Designing an antibody Fv against heat shock regulatory protein F33.4

Target, heat shock regulatory protein F33.4 from Betaproteobacteria: MHVLDARARARLQNEDLQSALAGLDPRSRRIVEARWLIHEKPATLHDLGEEFGVSAERIRQVEVKAIQRMRASLMPLAATS

Starting Fv, with VH and VL each numbered sequentially: VH: EVQLVESGGGLVQPGGSLRLSCAASGFTLSDDWMHWVRQAPGKGLEWVASINPKSGSTSYADSVKGRFTISADTSKNTAYLQMNSLRAEDTAVYYCAREEDLILDYWGQGTLVTVSS VL: DIQMTQSPSSLSASVGDRVTITCRASQSRSKYAAWYQQKPGKAPKLLIYSTSSLYSGVPSRFSGSRSGTDFTLTISSLQPEDFATYYCQQNNRDIYTFGQGTKVEIK

This is the structural model for those sequences.
């Protein structure tokens, strides 16, 4: 017997995703949002590099670390489901 | 706790060489960029060089290109600054700093380099 | 390279004063700047990153803003521990540039 239905788990994971995004510093959050959460025209690494004054490779590194931090924040909740 | 401890400073004659070390603790040198920033006596801060310890990518200020080499040894959790062809204007306190997510958030206490005849 | 021109180079103020320090970037490619505080004989400490974001543990009397190529650090009510030198910093294409510094002294 399932304690929670799939919709309740999905809604909980979405709230935890928003909490994980809010836990990022403003730079990392801007990068993740612009790269992954923009529906029509995601920013390129180059675009964000110009915005932050760093190379595209530097933006990629921040992006990867930000995603890893978000995944680490979400993993304990997924394990209890 | 994150700590950065610089060493290797001292007195050297013009044209000489020194190697500075920055020993890191409380985190592992990997994808966090490491920087050297110097400050001449009574003067402001001047960025010198940066490195990504994992990729080996580097960036240098024009004032030190060709003379200084930044490096890192992840097995020793240490960054280095090899300084060659030293000049009097290289006299400064040299700080090591960590950059996390485009933020220079941790700084060492610095090591003094004096270049004088 | 970006040049960061900081003004004033020094100022005298009393405890409780509002202090404003301005840093002008020679180019407007990068939209973000950082601010550091340095006391004599000590390493710099990060105060503000991304132009207006307060670093962990920094008192709320510090704030930062931007208008065009002008970046501003404001101390709303100066405290005795705020007498120090302040530096702005920006980067462009992985080159990091600091302003010349502003020394804030007791009046």
């Amino acid at each position: 017997m399932h304690v929670l239905d799939a919709r309740a788990r999905a809604r909980l994971q979405n709230e935890d995703l928003q909490s994980a995004l809010a836990g990022l510093d403003p730079r990392s959050r801007r990068i993740v949002e612009a790269r992954w959460l923009i529906h029509e025209k995601p920013a390129t690494l180059h675009d964000l590099g110009e915005e932050f004054g760093v190379s595209a490779e530097r933006i990629r590194q921040v992006e990867v670390k930000a995603i890893q931090r978000m995944r680490a924040s979400l993993m304990p909740l997924a394990a209890t489901s | 706790e994150v700590q950065l401890v610089e060493s290797g400073g001292g007195l050297v004659q013009p044209g000489g060489s020194l190697r500075l070390s920055c020993a890191a603790s409380g985190f592992t040198l990997s994808d966090d960029w490491m920087h050297w920033v110097r400050q001449a006596p009574g003067k402001g801060l001047e960025w010198v060089a940066s490195i990504n310890p994992k990729s080996g990518s580097t960036s240098y200020a024009d004032s030190v290109k060709g003379r200084f080499t930044i490096s890192a040894d992840t097995s020793k959790n240490t960054a280095y600054l090899q300084m060659n062809s030293l000049r009097a204007e290289d006299t400064a306190v040299y700080y090591c700093a960590r950059e996390e997510d485009l933020i220079l958030d941790y700084w060492g206490q610095g090591t003094l380099v004096t270049v004088s005849s | 390279d970006i040049q960061m021109t900081q003004s004033p180079s020094s100022l005298s103020a009393s405890v409780g004063d509002r202090v404003t320090i301005t840093c002008r970037a020679s180019q407007s490619r990068s939209k973000y700047a950082a601010w550091y505080q340095q006391k004599p004989g000590k390493a710099p400490k990060l105060l503000i990153y991304s132009t207006s974001s307060l670093y962990s543990g920094v008192p709320s009397r510090f704030s930062g803003s931007r208008s065009g190529t002008d970046f501003t650090l404001t101390i709303s009510s100066l405290q005795p521990e705020d007498f120090a030198t302040y530096y702005c910093q920006q980067n462009n294409r992985d080159i990091y540039t600091f302003g010349q510094g502003t020394k804030v002294e007791i009046k």

All structures and effects described here came from computational predictions of the interface, not from measurements.

1. The first mutant changed VH Asp101 to Gly. The aspartate had formed salt bridges with target Lys65 and Arg69 while lying near the like charge of target Asp25. Predicted binding was essentially unchanged, and the starting Fv remained the working design. The glycine only grazed target Asp25, Arg27 and Ser28. Relief from repulsion may have offset the lost salt bridges.

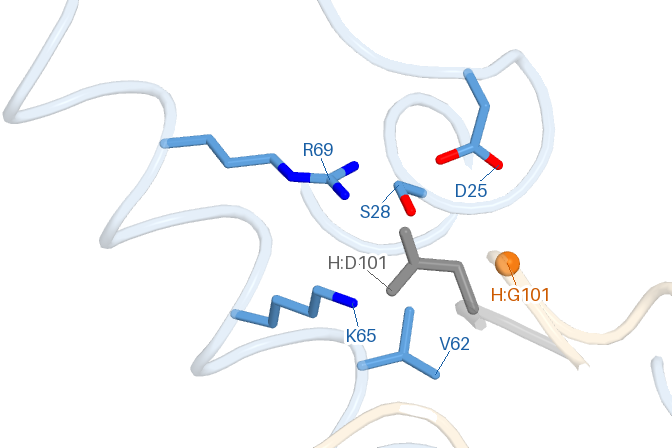
VH Asp101 to Gly near target Asp25, Lys65 and Arg69, with the old side chain gray, the new residue orange and the target blue. Throughout, dashed lines are the polar contacts of just the one model drawn; the text goes by what most predictions agree on, which may be fewer bonds.

2. VH Asp101 to Gly was next paired with VL Ser30 to Gly, whose serine had lightly touched target residues Glu50 through Gly53. Again predicted binding stayed about level, and the pair was not adopted. Both glycines made only faint contacts, suggesting that the serine side chain had contributed little.

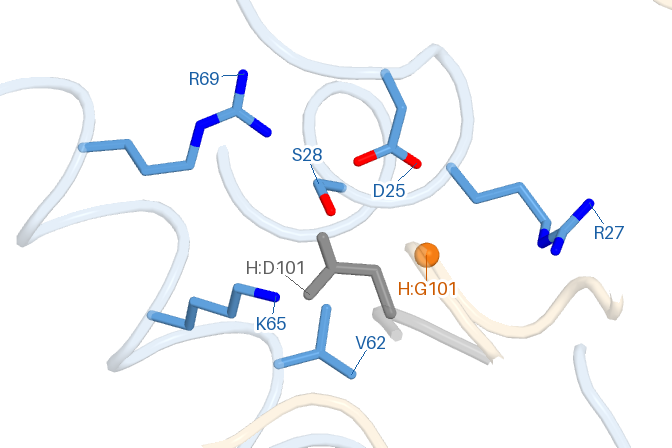
VH Asp101 to Gly among target Asp25, Arg27, Lys65 and Arg69.

3. This mutant combined VH Asn52 to Phe, VL Asn91 to Phe, VL Asp94 to Tyr and VL Tyr96 to Leu. In that order, the old residues had hydrogen bonded to the target at Gln61, the Phe52 and Gly53 backbone, Gly53 and Ser55, and Arg58. The aspartate also had a salt bridge with target Arg58. Predicted binding was greatly reduced, and the mutant was dropped. No reliable pose emerged. Replacing so many polar groups with hydrophobic ones probably disrupted the network, though no single change could be blamed.

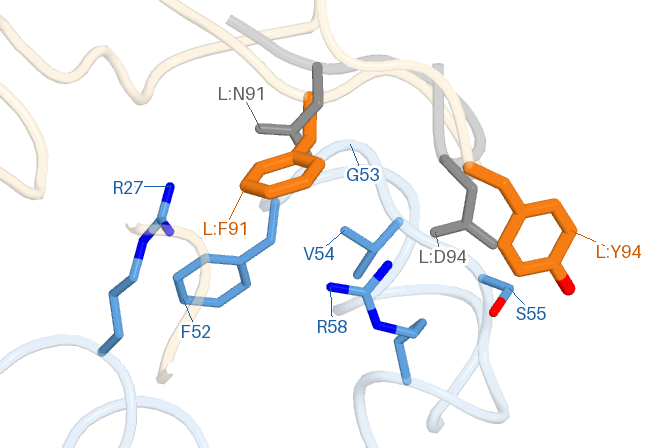
VL Asp94 to Tyr and VL Asn91 to Phe, overlaid on the earlier pose near target Phe52, Gly53, Ser55 and Arg58.

4. VH Glu100 to Asp shortened a side chain that had no consistent target contact. This left predicted binding about the same, so the working design stood. The aspartate formed salt bridges with target Lys65 and Arg69, while VL Asn91 traded its hydrogen bonds to the target backbone for packing. The gains and losses may have cancelled.

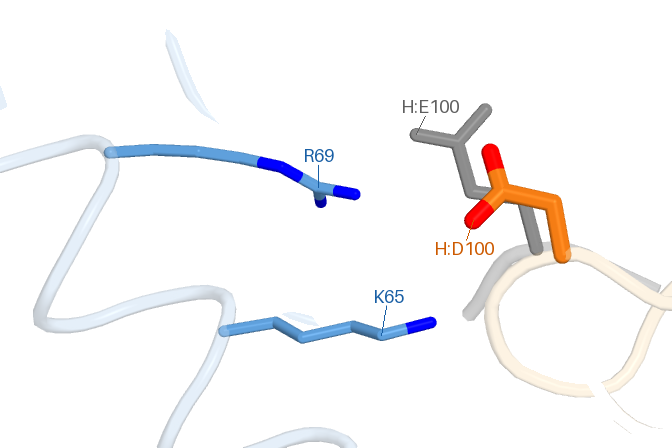
VH Glu100 to Asp beside target Lys65 and Arg69.

5. VL Tyr32 to Trp came with VL Asp94 to Ser. The tyrosine had hydrogen bonded to target Glu51 and rested against it and Phe52, while the aspartate had held the target's Gly53 to Ser55 loop and Arg58. The pair sharply reduced predicted binding and was discarded. The mutant could not be placed with confidence, so a bulkier ring and a lost carboxylate both remained possible causes.

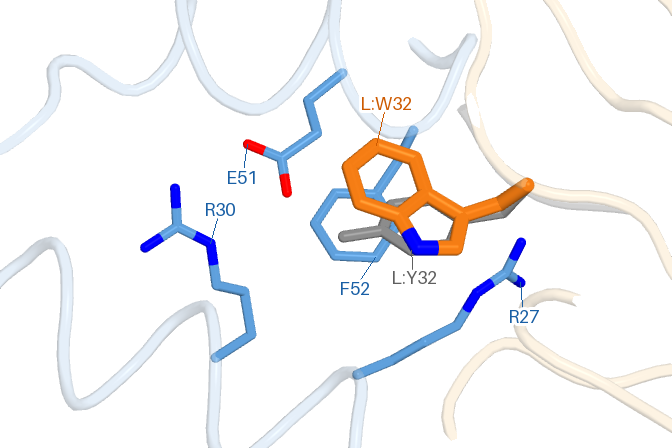
VL Tyr32 to Trp, overlaid on the earlier pose near target Arg27, Arg30, Glu51 and Phe52.

6. Four changes came together: VH Ser55 to Glu, VH Asp101 to Gly, VH Asp105 to Ala and VL Ser30 to Gly. VH Ser55 had brushed target Gln61, VH Asp105 had no steady partner, and the other two had the contacts already described. Predicted binding improved, and this became the working design. VH Glu55 packed and hydrogen bonded with target Gln61, despite the nearby negative charge of target Glu57. VH Gly101 made a backbone hydrogen bond to target Arg27, VH Ala105 found no partner, and VL Asp94 lost its salt bridge. Since the two glycines alone had been neutral, the gain probably needed at least one of the other changes.

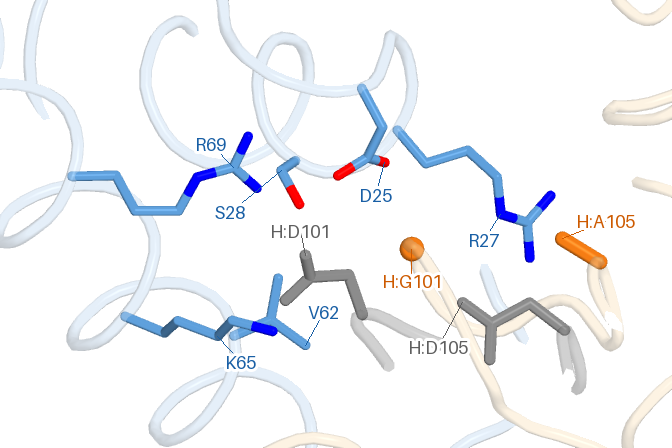
VH Asp101 to Gly and VH Asp105 to Ala, with target Asp25, Arg27, Lys65 and Arg69.

7. The next mutant carried VH Asp32 to Tyr, VH Trp33 to Tyr, VH Glu99 to Asp and VL Gly30 to Ser. The two acids had formed salt bridges with target Lys65 and Arg58, respectively. The tryptophan had covered target Arg58 and Gln61, hydrogen bonding to the latter, and the glycine had skimmed target Glu50. With predicted binding reduced, the set was rejected. VH Asp99 kept the Arg58 bridge, but the Lys65 bridge, the ring's contacts with Gln61 and a hydrogen bond from VL Ser50 to target Arg27 disappeared. Any of these losses could have mattered.

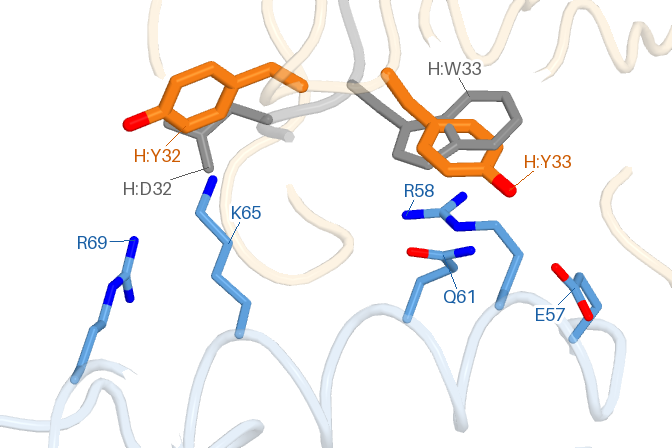
VH Trp33 to Tyr and VH Asp32 to Tyr, facing target Arg58, Gln61 and Lys65.

8. VH Asp31 to Ser, VH Leu102 to Gln, VH Ile103 to Leu and VL Tyr96 to Thr were tried together. The leucine had nestled against target Phe52, Val54 and Val62. The aspartate had packed against target Lys65 and the isoleucine against target Arg27, while the tyrosine just reached target Arg58. A large reduction in predicted binding followed, and none was kept. There was no dependable pose to inspect. Placing polar glutamine on a hydrophobic patch was a plausible cause, but it was not tested alone.

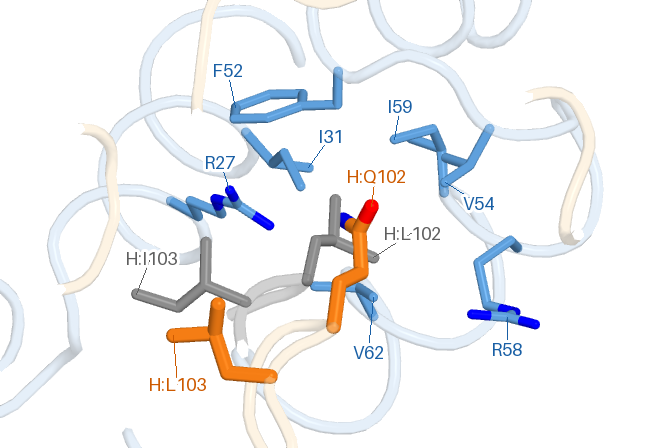
VH Leu102 to Gln and VH Ile103 to Leu, with target Arg27, Phe52, Val54 and Val62.

9. VH Ile103 to Asn replaced a hydrophobic side chain lying against target Arg27. Predicted binding was reduced, so isoleucine stayed. The asparagine did hydrogen bond to that arginine. However, arginine also offers a nonpolar stem and a flat face, and packing against it was apparently worth more than a bond competing with water.

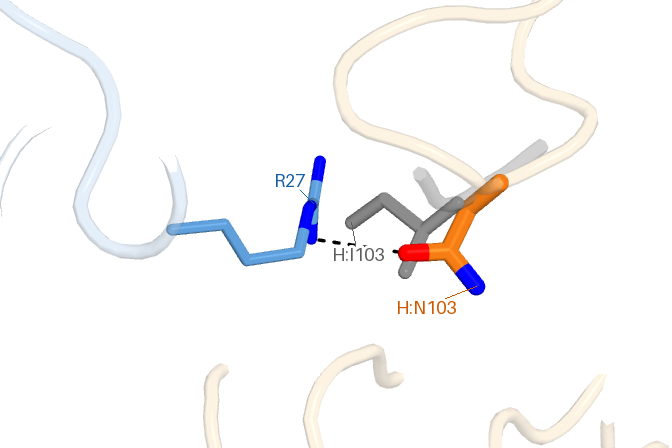
VH Ile103 to Asn beside target Arg27.

10. VH Ser57 to Lys put a positive charge where serine had made glancing contact with target Gln61. The change reduced predicted binding and was not retained. The lysine formed a salt bridge with target Glu57, so the contacts did not explain the result. Desolvating and ordering a flexible lysine can cost more than such a bridge returns.

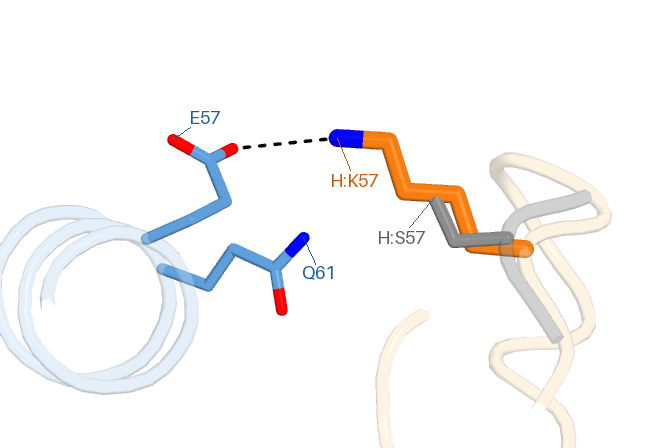
VH Ser57 to Lys near target Glu57 and Gln61.

11. VL Asp94 to Tyr was now tested alone. The aspartate had shared a backbone hydrogen bond with target Gly53, packed against target Val54 and Ser55, and hydrogen bonded to that serine's backbone and side chain. Predicted binding was greatly reduced, and the aspartate was retained. No trustworthy pose was found. A large ring probably could not reproduce the close polar fit to this loop, which may also help explain mutant 3.

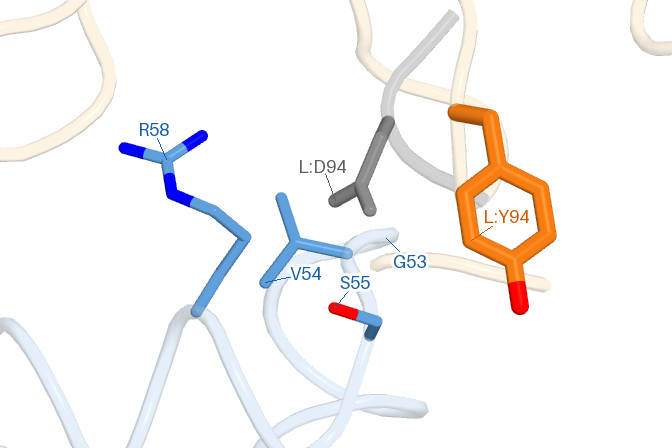
VL Asp94 to Tyr at target Gly53, Val54, Ser55 and Arg58.

12. VH Asn52 to Asp added a negative charge at a position that by now scarcely touched target Gln61. It improved predicted binding and entered the working design. The aspartate formed a salt bridge with target Lys65, which also gained a backbone hydrogen bond with VH Ser30 and lost its bridge to VH Asp32. This lysine was probably better served by the new arrangement, enough to outweigh a lost hydrogen bond between VH Trp33 and target Gln61.

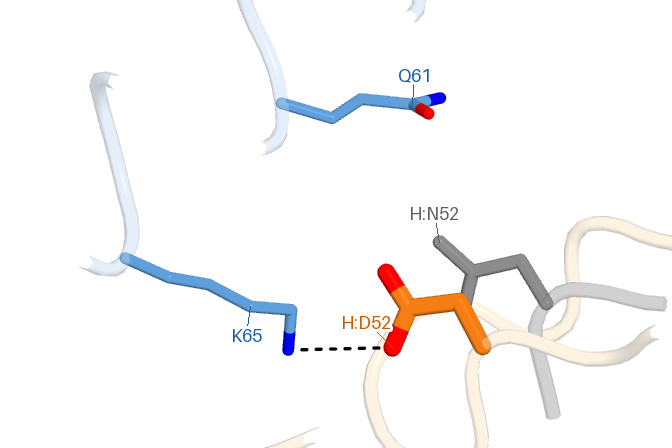
VH Asn52 to Asp near target Gln61 and Lys65.

13. VH Gly101 to Arg was paired with VL Tyr32 to Phe. The glycine's backbone had bonded to target Arg27, and the tyrosine had engaged target Glu51 and Phe52. The pair was set aside because predicted binding was much reduced. The pose was too uncertain to read. Arginine may have been crowded or repelled near target Arg27 and Arg69, and phenylalanine lacked the hydroxyl that had bonded to Glu51, but these effects were not separated.

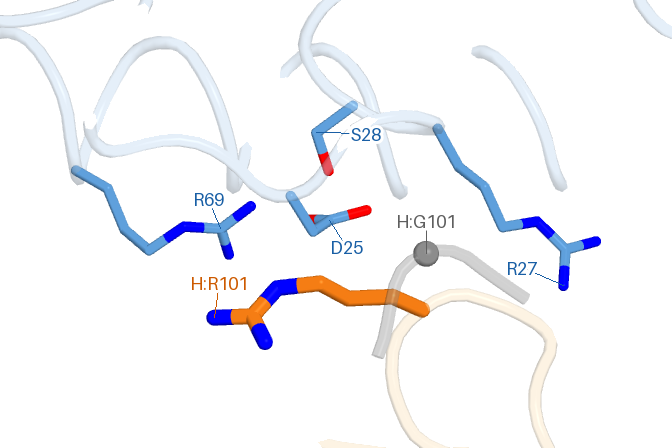
VH Gly101 to Arg among target Asp25, Arg27, Ser28 and Arg69.

14. This mutant joined VH Asp32 to Tyr with VH Glu100 to Asp. At this stage the old aspartate only grazed target Lys65 and Arg69, and the glutamate rested against target Asp25. Predicted binding was improved, and both changes were carried forward. VH Tyr32 packed against target Arg69, and VH Ser30 and Asp31 gained hydrogen bonds to target Gln68. VH Asp100 lay against target Asp25 despite their like charges. Neither change could be credited alone, although the tyrosine may have been easier to accept than in mutant 7 because it no longer displaced a salt bridge.

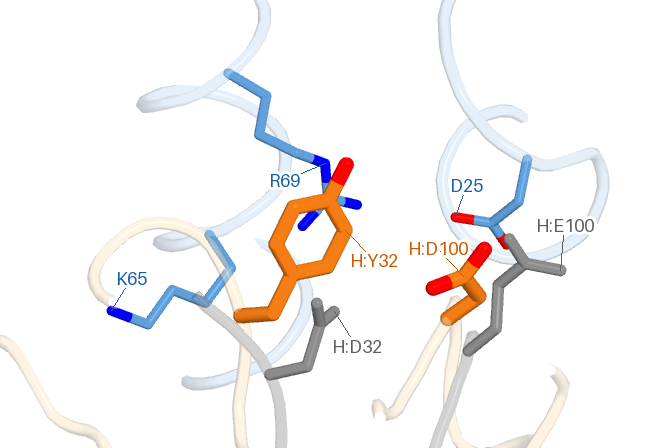
VH Asp32 to Tyr and VH Glu100 to Asp, with target Asp25, Lys65 and Arg69.

15. VH Ile103 to Val and VL Ser50 to Gly trimmed two partners of target Arg27, the first packing against it and the second hydrogen bonding to it. Together they strongly reduced predicted binding, and the working design stood. Valine still packed against the arginine, but glycine made no lasting contact. The missing hydroxyl, the smaller hydrophobic surface or both may have loosened the hold.

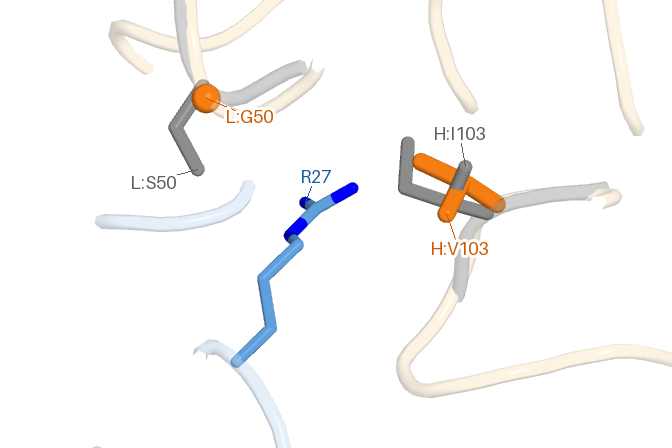
VH Ile103 to Val and VL Ser50 to Gly around target Arg27.

16. VL Gly30 to Gln added a long side chain where glycine had skirted target residues Glu50 through Gly53. Predicted binding was reduced, so glycine was kept. The glutamine made only faint contacts, while VL Arg29 lost its packing against target Gly53 and VL Lys31 lost its backbone hydrogen bond with target Glu51. Since serine and glycine had earlier performed alike, this loop probably preferred a small residue.

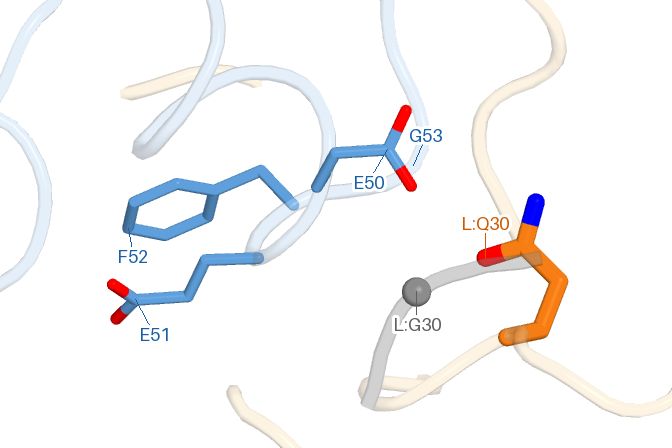
VL Gly30 to Gln beside target Glu50, Glu51, Phe52 and Gly53.

The best design overall was mutant 14: VH: EVQLVESGGGLVQPGGSLRLSCAASGFTLSDYWMHWVRQAPGKGLEWVASIDPKEGSTSYADSVKGRFTISADTSKNTAYLQMNSLRAEDTAVYYCAREDGLILAYWGQGTLVTVSS VL: DIQMTQSPSSLSASVGDRVTITCRASQSRGKYAAWYQQKPGKAPKLLIYSTSSLYSGVPSRFSGSRSGTDFTLTISSLQPEDFATYYCQQNNRDIYTFGQGTKVEIK

Its predicted binding was greatly improved over the start, and its interface was modelled with confidence. It carried VH Asp32 to Tyr, Asn52 to Asp, Ser55 to Glu, Glu100 to Asp, Asp101 to Gly and Asp105 to Ala, together with VL Ser30 to Gly.

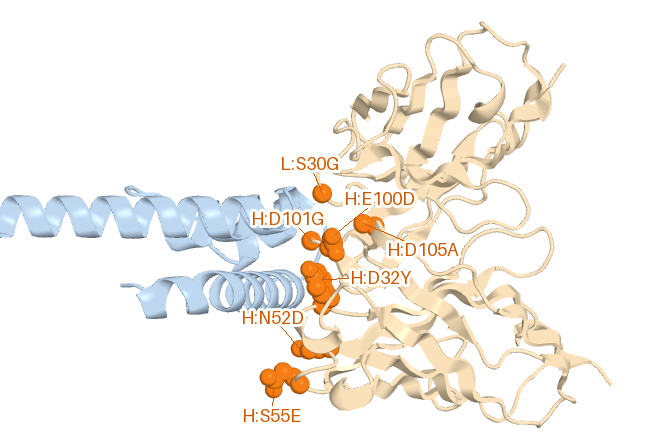
The whole final complex, with the target pale blue, the binder pale orange and the side chains that differ from the start as orange spheres.

Along the target helix running through Arg58, Gln61, Lys65 and Arg69, the predictions favored a mix of acids and aromatic rings. VH Glu99 paired with target Arg58 and VH Asp52 with target Lys65, while VH Trp33 and Tyr32 supplied packing. Hydrophobic VH Leu102 covered target Phe52, Val54 and Val62. Of these binder positions, only VH 52 was tested alone.

Around target Arg27, they favored hydrophobic isoleucine at VH 103, accompanied by the backbone of VH Gly101 and the hydroxyl of VL Ser50. Along target Glu51 through Ser55, they favored a close polar fit, with aspartate at VL 94, a small residue at VL 30, and probably the ring and hydroxyl of VL Tyr32.

The predictions argued against tyrosine at VL 94, glutamine at VL 30, asparagine at VH 103 and lysine at VH 57. Less certainly, they also disfavored a polar residue at VH 102 and arginine at VH 101. A new hydrogen bond or salt bridge did not by itself ensure better predicted binding, and each had to be weighed against what it displaced.